Side-chain changes in a minibinder against a Streptomyces ANTAR protein

A methionine lies at the heart of the binding site on this ANTAR domain-containing protein from Streptomyces. Around it is a mostly helical surface rich in alanine and leucine, with charged residues at the margins. The structures and binding effects described here all come from computation rather than measurement.

Target sequence: MSAATGFVRTSVAEECSQRRAVPPDDAAPAKGEGTADPERELLAARVEELSAEVGQLRQALETRPVIDQARGMVMALAPCDAETAWQVLVRVSQHSNVKLRNVAAALVAGAEGTPVPKPVRKNLAAALHSVRSARG

Starting minibinder, 82 residues: QLKKYKKKLEELRRRMKKILEKQGNSEAYKNAEFFMEDWYFELLEKKKKKKKGGETEEEIEEEVFKELISLASFFISILKLL

Backbone model:
């Protein structure tokens, strides 16, 4: 999980490509408006844009996908590899009739002290028991 | 108090080890400890970035240990169902 999570974060390049760069074809108005240097105004706007992009990118990087966190928890509890942990989460989702993302959110909230709904908790335990039995 | 939380966490770690030993998975405890260590560093980083100017490093670490106690308690609650 941890190694896979690190590689998933390489989507930073996609976040950067979504940035709105200062248009290079934007012909800057001639200076002579008397209030501000046009070049300085463009730079200030660019800095503000980049600051907002950096803030959004940092928030995206800090907001781990809840499913990845839940897989890490399952990998630790079984224990098992990332693929098996994924199958455990899917199985819990199917047997509890709860969407996969909501199963993962419930587990992460459980780690933070929020009670996990009984169907999710019980089906997780059953799936983990099955994984342990198959390992021998 | 930081020492109080550290002591509680150590107690929970010992309980997890005992439960895993009874389940025949005594070596699996290392994976749980590795996950908890990763969780600790991530929480510490997050709280340091949102640090208020008056908080000490001990106060920040105390909050992280409280959250680790929650994680360990959750793990124990799941393991008891196995």

The binder's second helix sets F35 against target G72, M73 and A76. Its third helix supplies a hydrophobic stripe running from L71 to L81, followed by the terminal L82. Each trial changes the running best, which at first is this starting design.

What does L81P+L82F do at the binder's C-terminus?

Result: The variant ranks far lower than the start. Binder L81 rests against target R121 and A125, and binder L82 against target A125, L128, H129 and R132, but the variant has no reliable pose. Proline may disrupt the helix end and phenylalanine may fit poorly, though their effects cannot be separated.

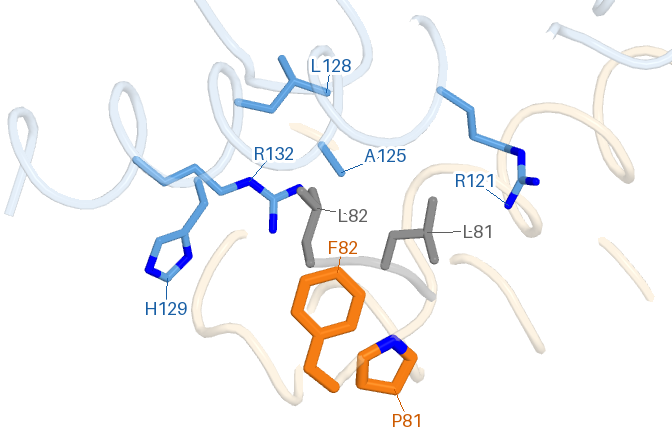
L81P+L82F beside target R121, A125, L128, H129 and R132, with old side chains gray, new ones orange and target residues blue. These views use one predicted model apiece and draw its polar contacts as dashes; some don't hold up in repeat predictions, and the text doesn't count them.

How does N31Y, in the second helix, fare?

Result: It is predicted to boost binding greatly and becomes the running best. The asparagine only grazes target A76 and P79, whereas the tyrosine settles against P79. Aromatic rings stack well on proline, a plausible source of the gain. Binder W39 also picks up contact with target Q69.

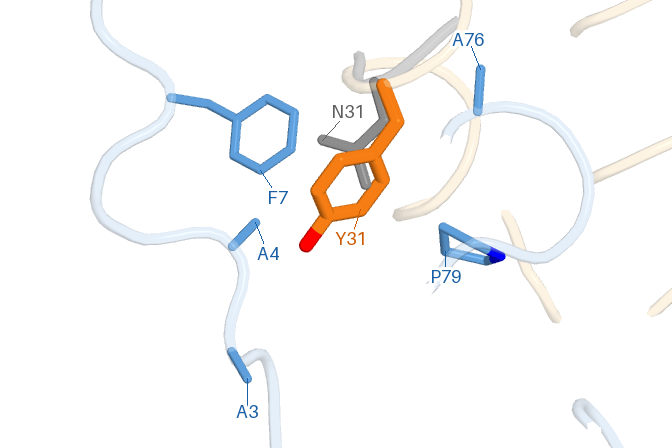
N31Y with target A76 and P79, along with A3, A4 and F7.

What about Y31V+L82E, in the second helix and at the terminus?

Result: This pair underperforms heavily in silico. It replaces the ring on target P79 and the leucine beside target L128, and no dependable pose emerges. Valine may lack reach, and glutamate may suit a partly nonpolar patch poorly despite target R132 nearby.

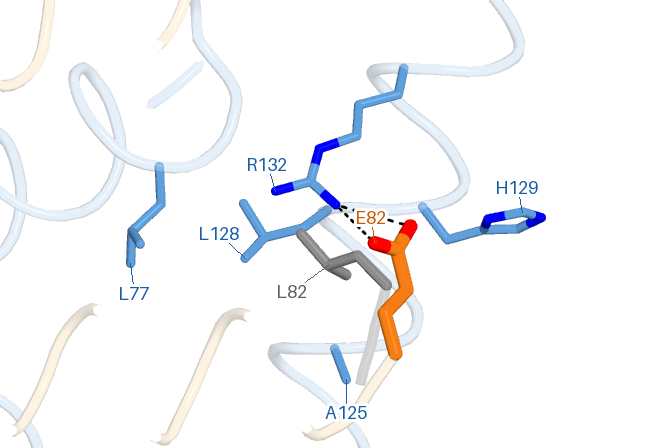
L82E with target L77, A125, L128, H129 and R132.

Where does Q23R+F41K, across the first two helices, land?

Result: It ranks far worse than the running best. Binder Q23 hydrogen-bonds to target R132, while binder F41 has no lasting target contact. The variant cannot be placed with confidence. Repulsion between two arginines is one possible cause, but F41K could also contribute.

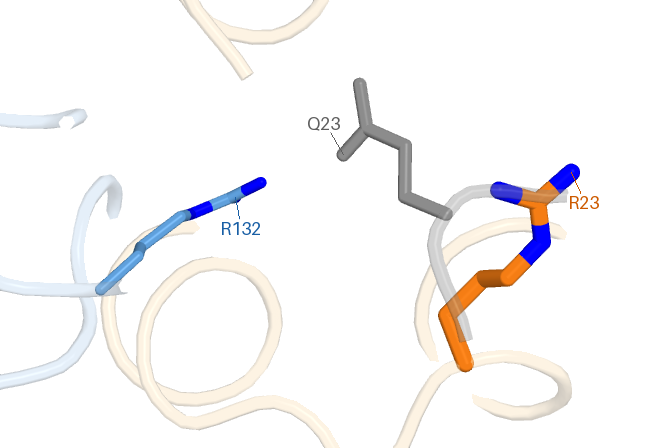
Q23R beside target R132.

What happens with N25E, in the loop after the first helix?

Result: The variant is expected to be a much weaker binder. The asparagine brushes target A78, P79 and R132, and with glutamate the pose is uncertain. Such light contacts explain little, so perhaps asparagine matters for the shape of the turn.

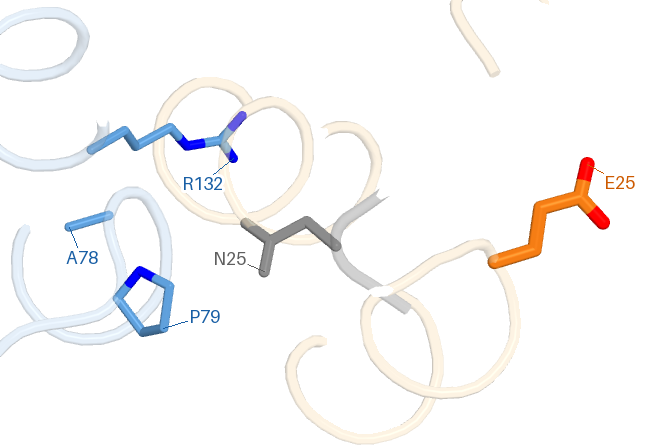
N25E near target A78, P79 and R132.

How does Y31L compare in the second helix?

Result: It ranks far lower. Tyrosine lies against target P79, while leucine yields no trustworthy pose. This single change suggests that hydrophobicity alone is insufficient here, and that tyrosine's flat ring or longer reach matters.

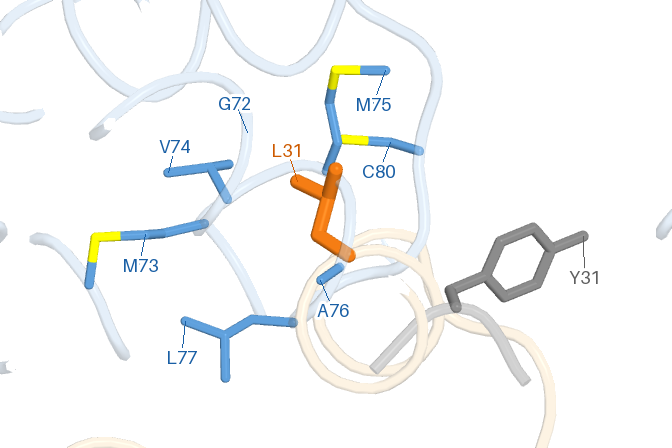
Y31L with target G72 through L77 and C80.

What does L71W do in the third helix?

Result: It is predicted to diminish binding sharply. Binder L71 nestles against target A111, and their backbones share a hydrogen bond. Tryptophan leaves the pose unresolved, possibly because it is too bulky for so close an approach.

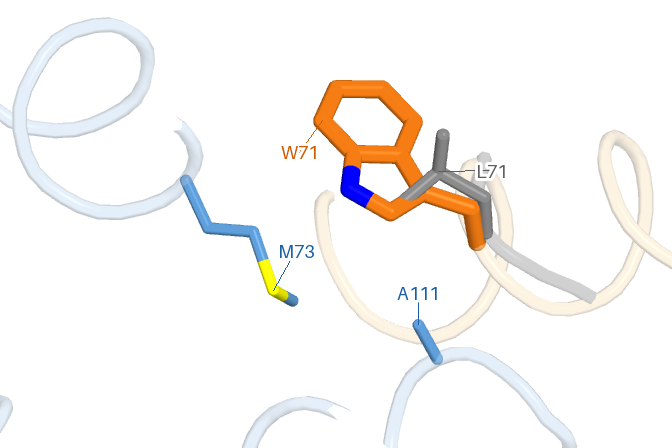
L71W beside target M73 and A111.

And L71M, at the same position?

Result: It underperforms by a wide margin in silico. Methionine keeps both the hydrogen bond and the packing with target A111, but binder W39 loses target A111 and binder F74 loses target L107. Leucine's branched shape may help seat these neighbors.

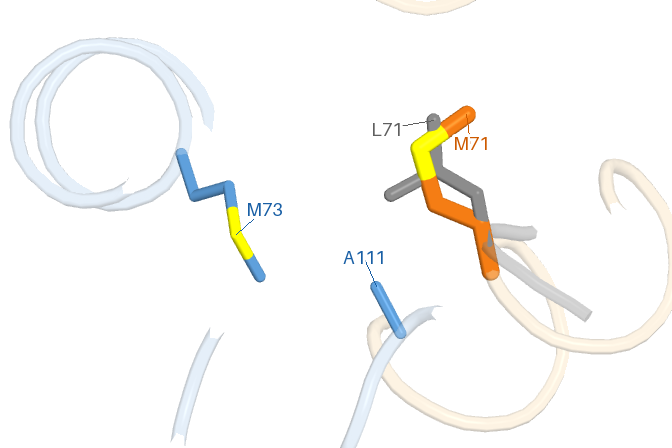
L71M beside target M73 and A111.

How does N25Q+F34R, in the first loop and second helix, perform?

Result: The pair ranks far worse. Binder N25 only skims target A78, P79 and R132, and binder F34 has no consistent target partner, yet the variant lacks a credible pose. The contacts do not explain this, and the binder's own fold may be affected.

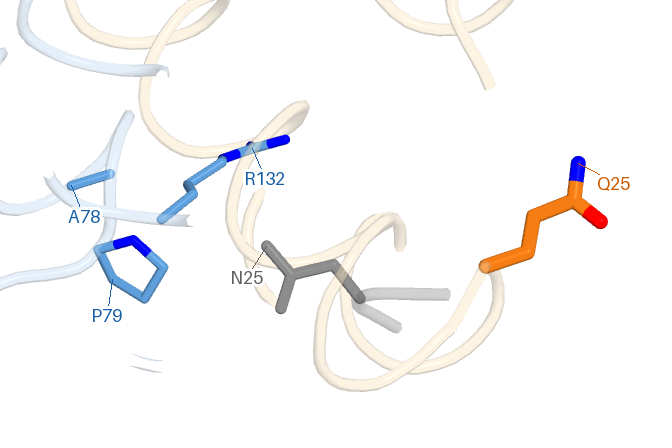
N25Q near target A78, P79 and R132.

What follows from F34E+W39Q, both in the second helix?

Result: A much weaker binder is expected. Binder W39 spans target Q69 and A111, a surface that glutamine probably cannot cover, and the variant's placement is uncertain. Since binder F34 also trades a ring for a polar group, neither change takes the blame alone.

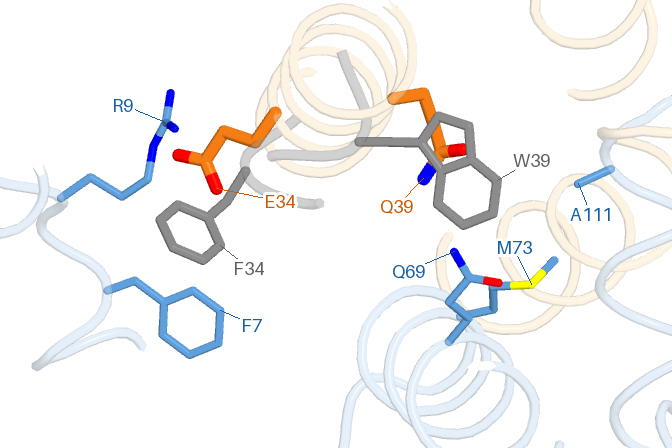
F34E+W39Q with target F7, R9, Q69, M73 and A111.

What about L20V+E67I, in the first and third helices?

Result: It ranks far lower than the running best. Binder L20 lightly meets target R132, as binder E67 does target A111, and the variant gives no reliable pose. Both new residues branch close to the backbone, which might destabilize their helices.

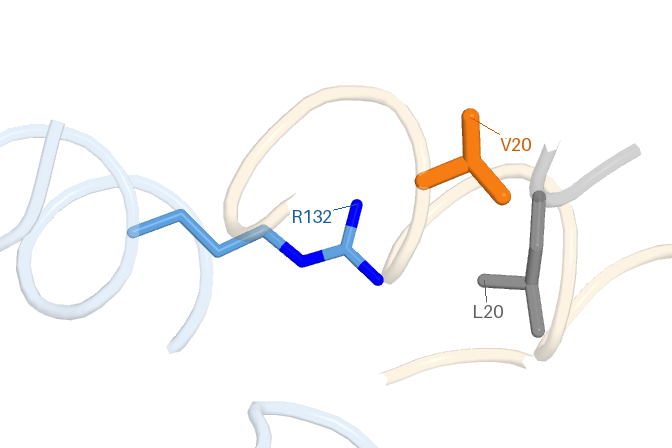
L20V near target R132.

Where does F41V+L71F, in the second and third helices, fall?

Result: The pair is predicted to diminish binding greatly. Of the two binder residues only L71 holds onto the target, at A111, and the new pose is in doubt. The loss fits the other replacements of that leucine, although F41V may share responsibility.

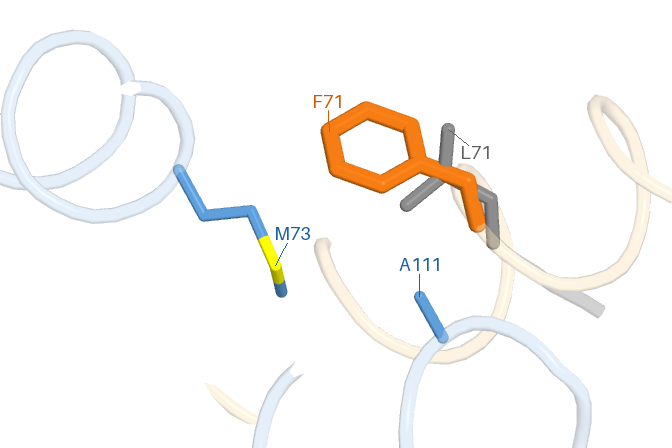
L71F beside target M73 and A111.

What does D38Y+E42L do along the second helix?

Result: It outperforms the running best in silico and is carried forward with N31Y. Neither acidic residue has a steady target partner going into this trial. Afterward binder L42 leans on target Q69, which binder Y38 just grazes. Covering that glutamine with uncharged side chains may outweigh the packing lost between binder L71 and target A111, and between binder F74 and target M73. The credit belongs to the pair.

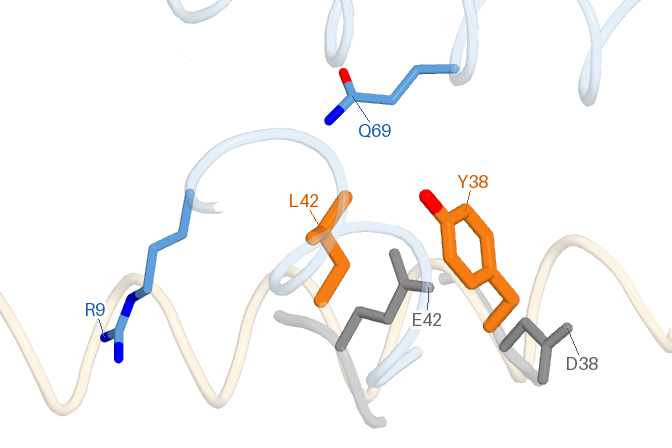
D38Y+E42L with target R9 and Q69.

How does the loop change N25E fare in this new background?

Result: Again it ranks far worse. The asparagine still only brushes target A78, P79 and R132, and glutamate again leaves no dependable pose. A nearby arginine is apparently not enough to make an acid welcome.

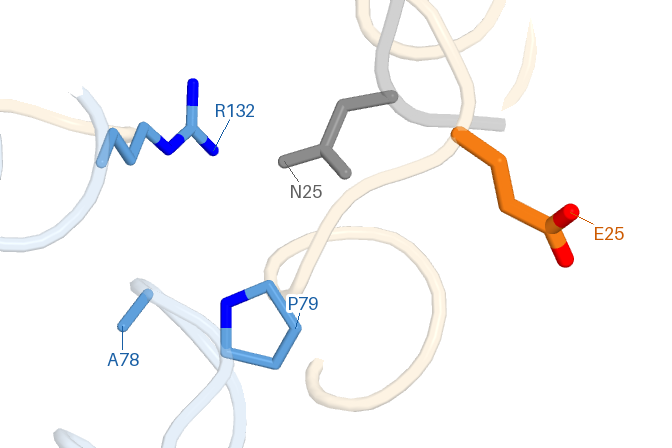
N25E alongside target A78, P79 and R132.

What happens with L81N, at the end of the third helix?

Result: The variant is expected to be a far weaker binder. Leucine lies against target R121 and A125, whereas the asparagine variant cannot be placed reliably. A short polar group probably matches alanine and the hydrocarbon stem of arginine poorly.

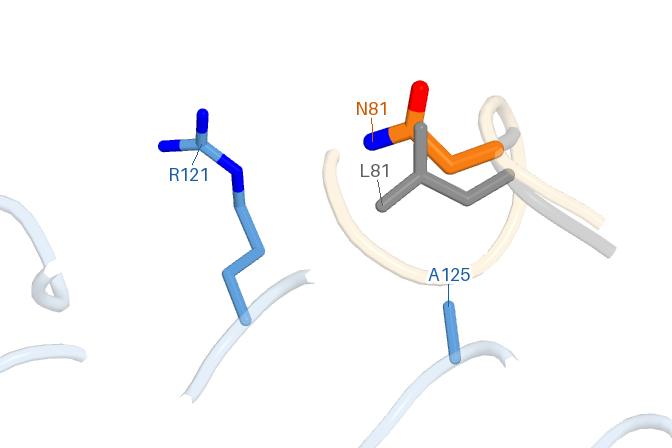
L81N beside target R121 and A125.

How does L43K+S73R, in the second and third helices, compare?

Result: It ranks higher and becomes the running best. Binder L43 has no lasting target contact, but the lysine forms a salt bridge with target E112. Binder S70 also gains hydrogen bonds to the backbone of target A111 and G113. Binder position 73 has no steady partner before or after, so the salt bridge is an attractive explanation, though no variant isolates it.

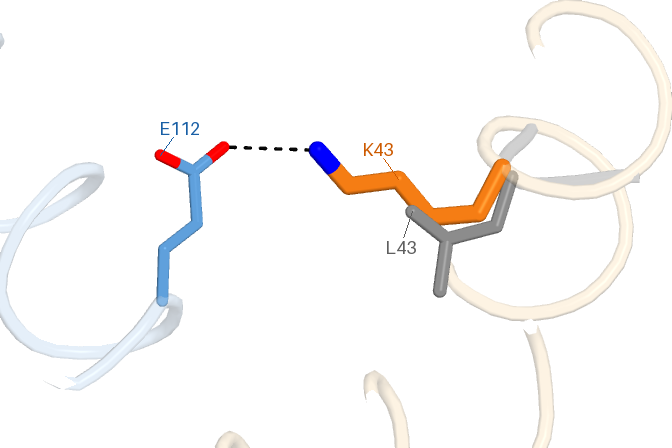
L43K beside target E112.

What does K46Q do in the second helix?

Result: It ranks lower, so the lysine stays. Binder K46 makes no consistent target contact, while the glutamine grazes target Q69 and binder W39 loses its packing there. Trading a ring contact for a glancing one may explain the drop.

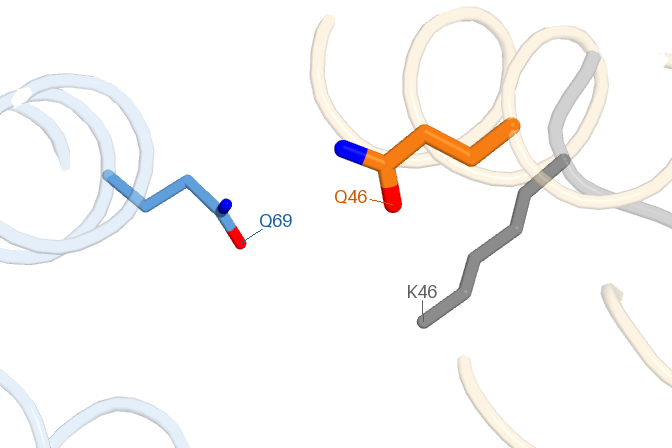
K46Q near target Q69.

The overall best design carries N31Y+D38Y+E42L+L43K+S73R. It ranks far better than the start, and its interface is predicted with confidence.

Final sequence: QLKKYKKKLEELRRRMKKILEKQGNSEAYKYAEFFMEYWYFLKLEKKKKKKKGGETEEEIEEEVFKELISLARFFISILKLL

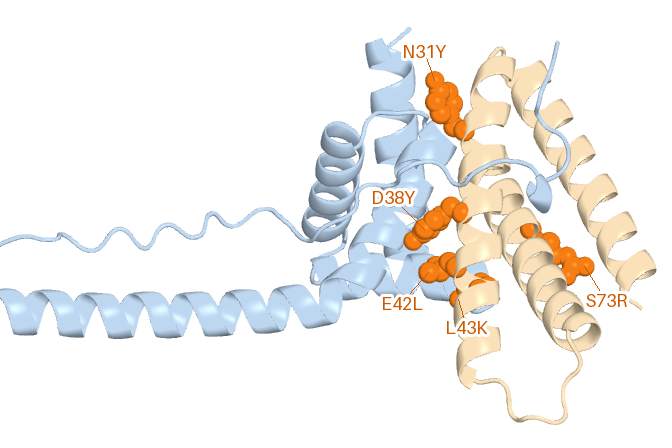
The final complex, with the target pale blue, the binder pale orange and side chains that differ from the start as orange spheres.

Against this target, the predictions favor an aromatic center: binder Y31 on target P79, binder F35 and F75 around target M73 and A76, binder W39 across target Q69, M73 and A111, and binder F74 among target L107, G110, A111 and V116. Aliphatic binder residues I78, L79, L81 and L82 extend that surface over target L77 and the helix from R121 to R132.

At the edges, they favor binder Y38 and L42 together near target Q69, binder K43 (tested only with R73) opposite target E112, and hydrogen bonds from binder Q23 to target R132 and from binder S70 and L71 to the target backbone around A111. On the binder, they argue against replacing Y31 with an aliphatic residue, swapping L71 for a longer or bulkier one, putting glutamate at N25 or glutamine at K46, and making the C-terminal leucines polar.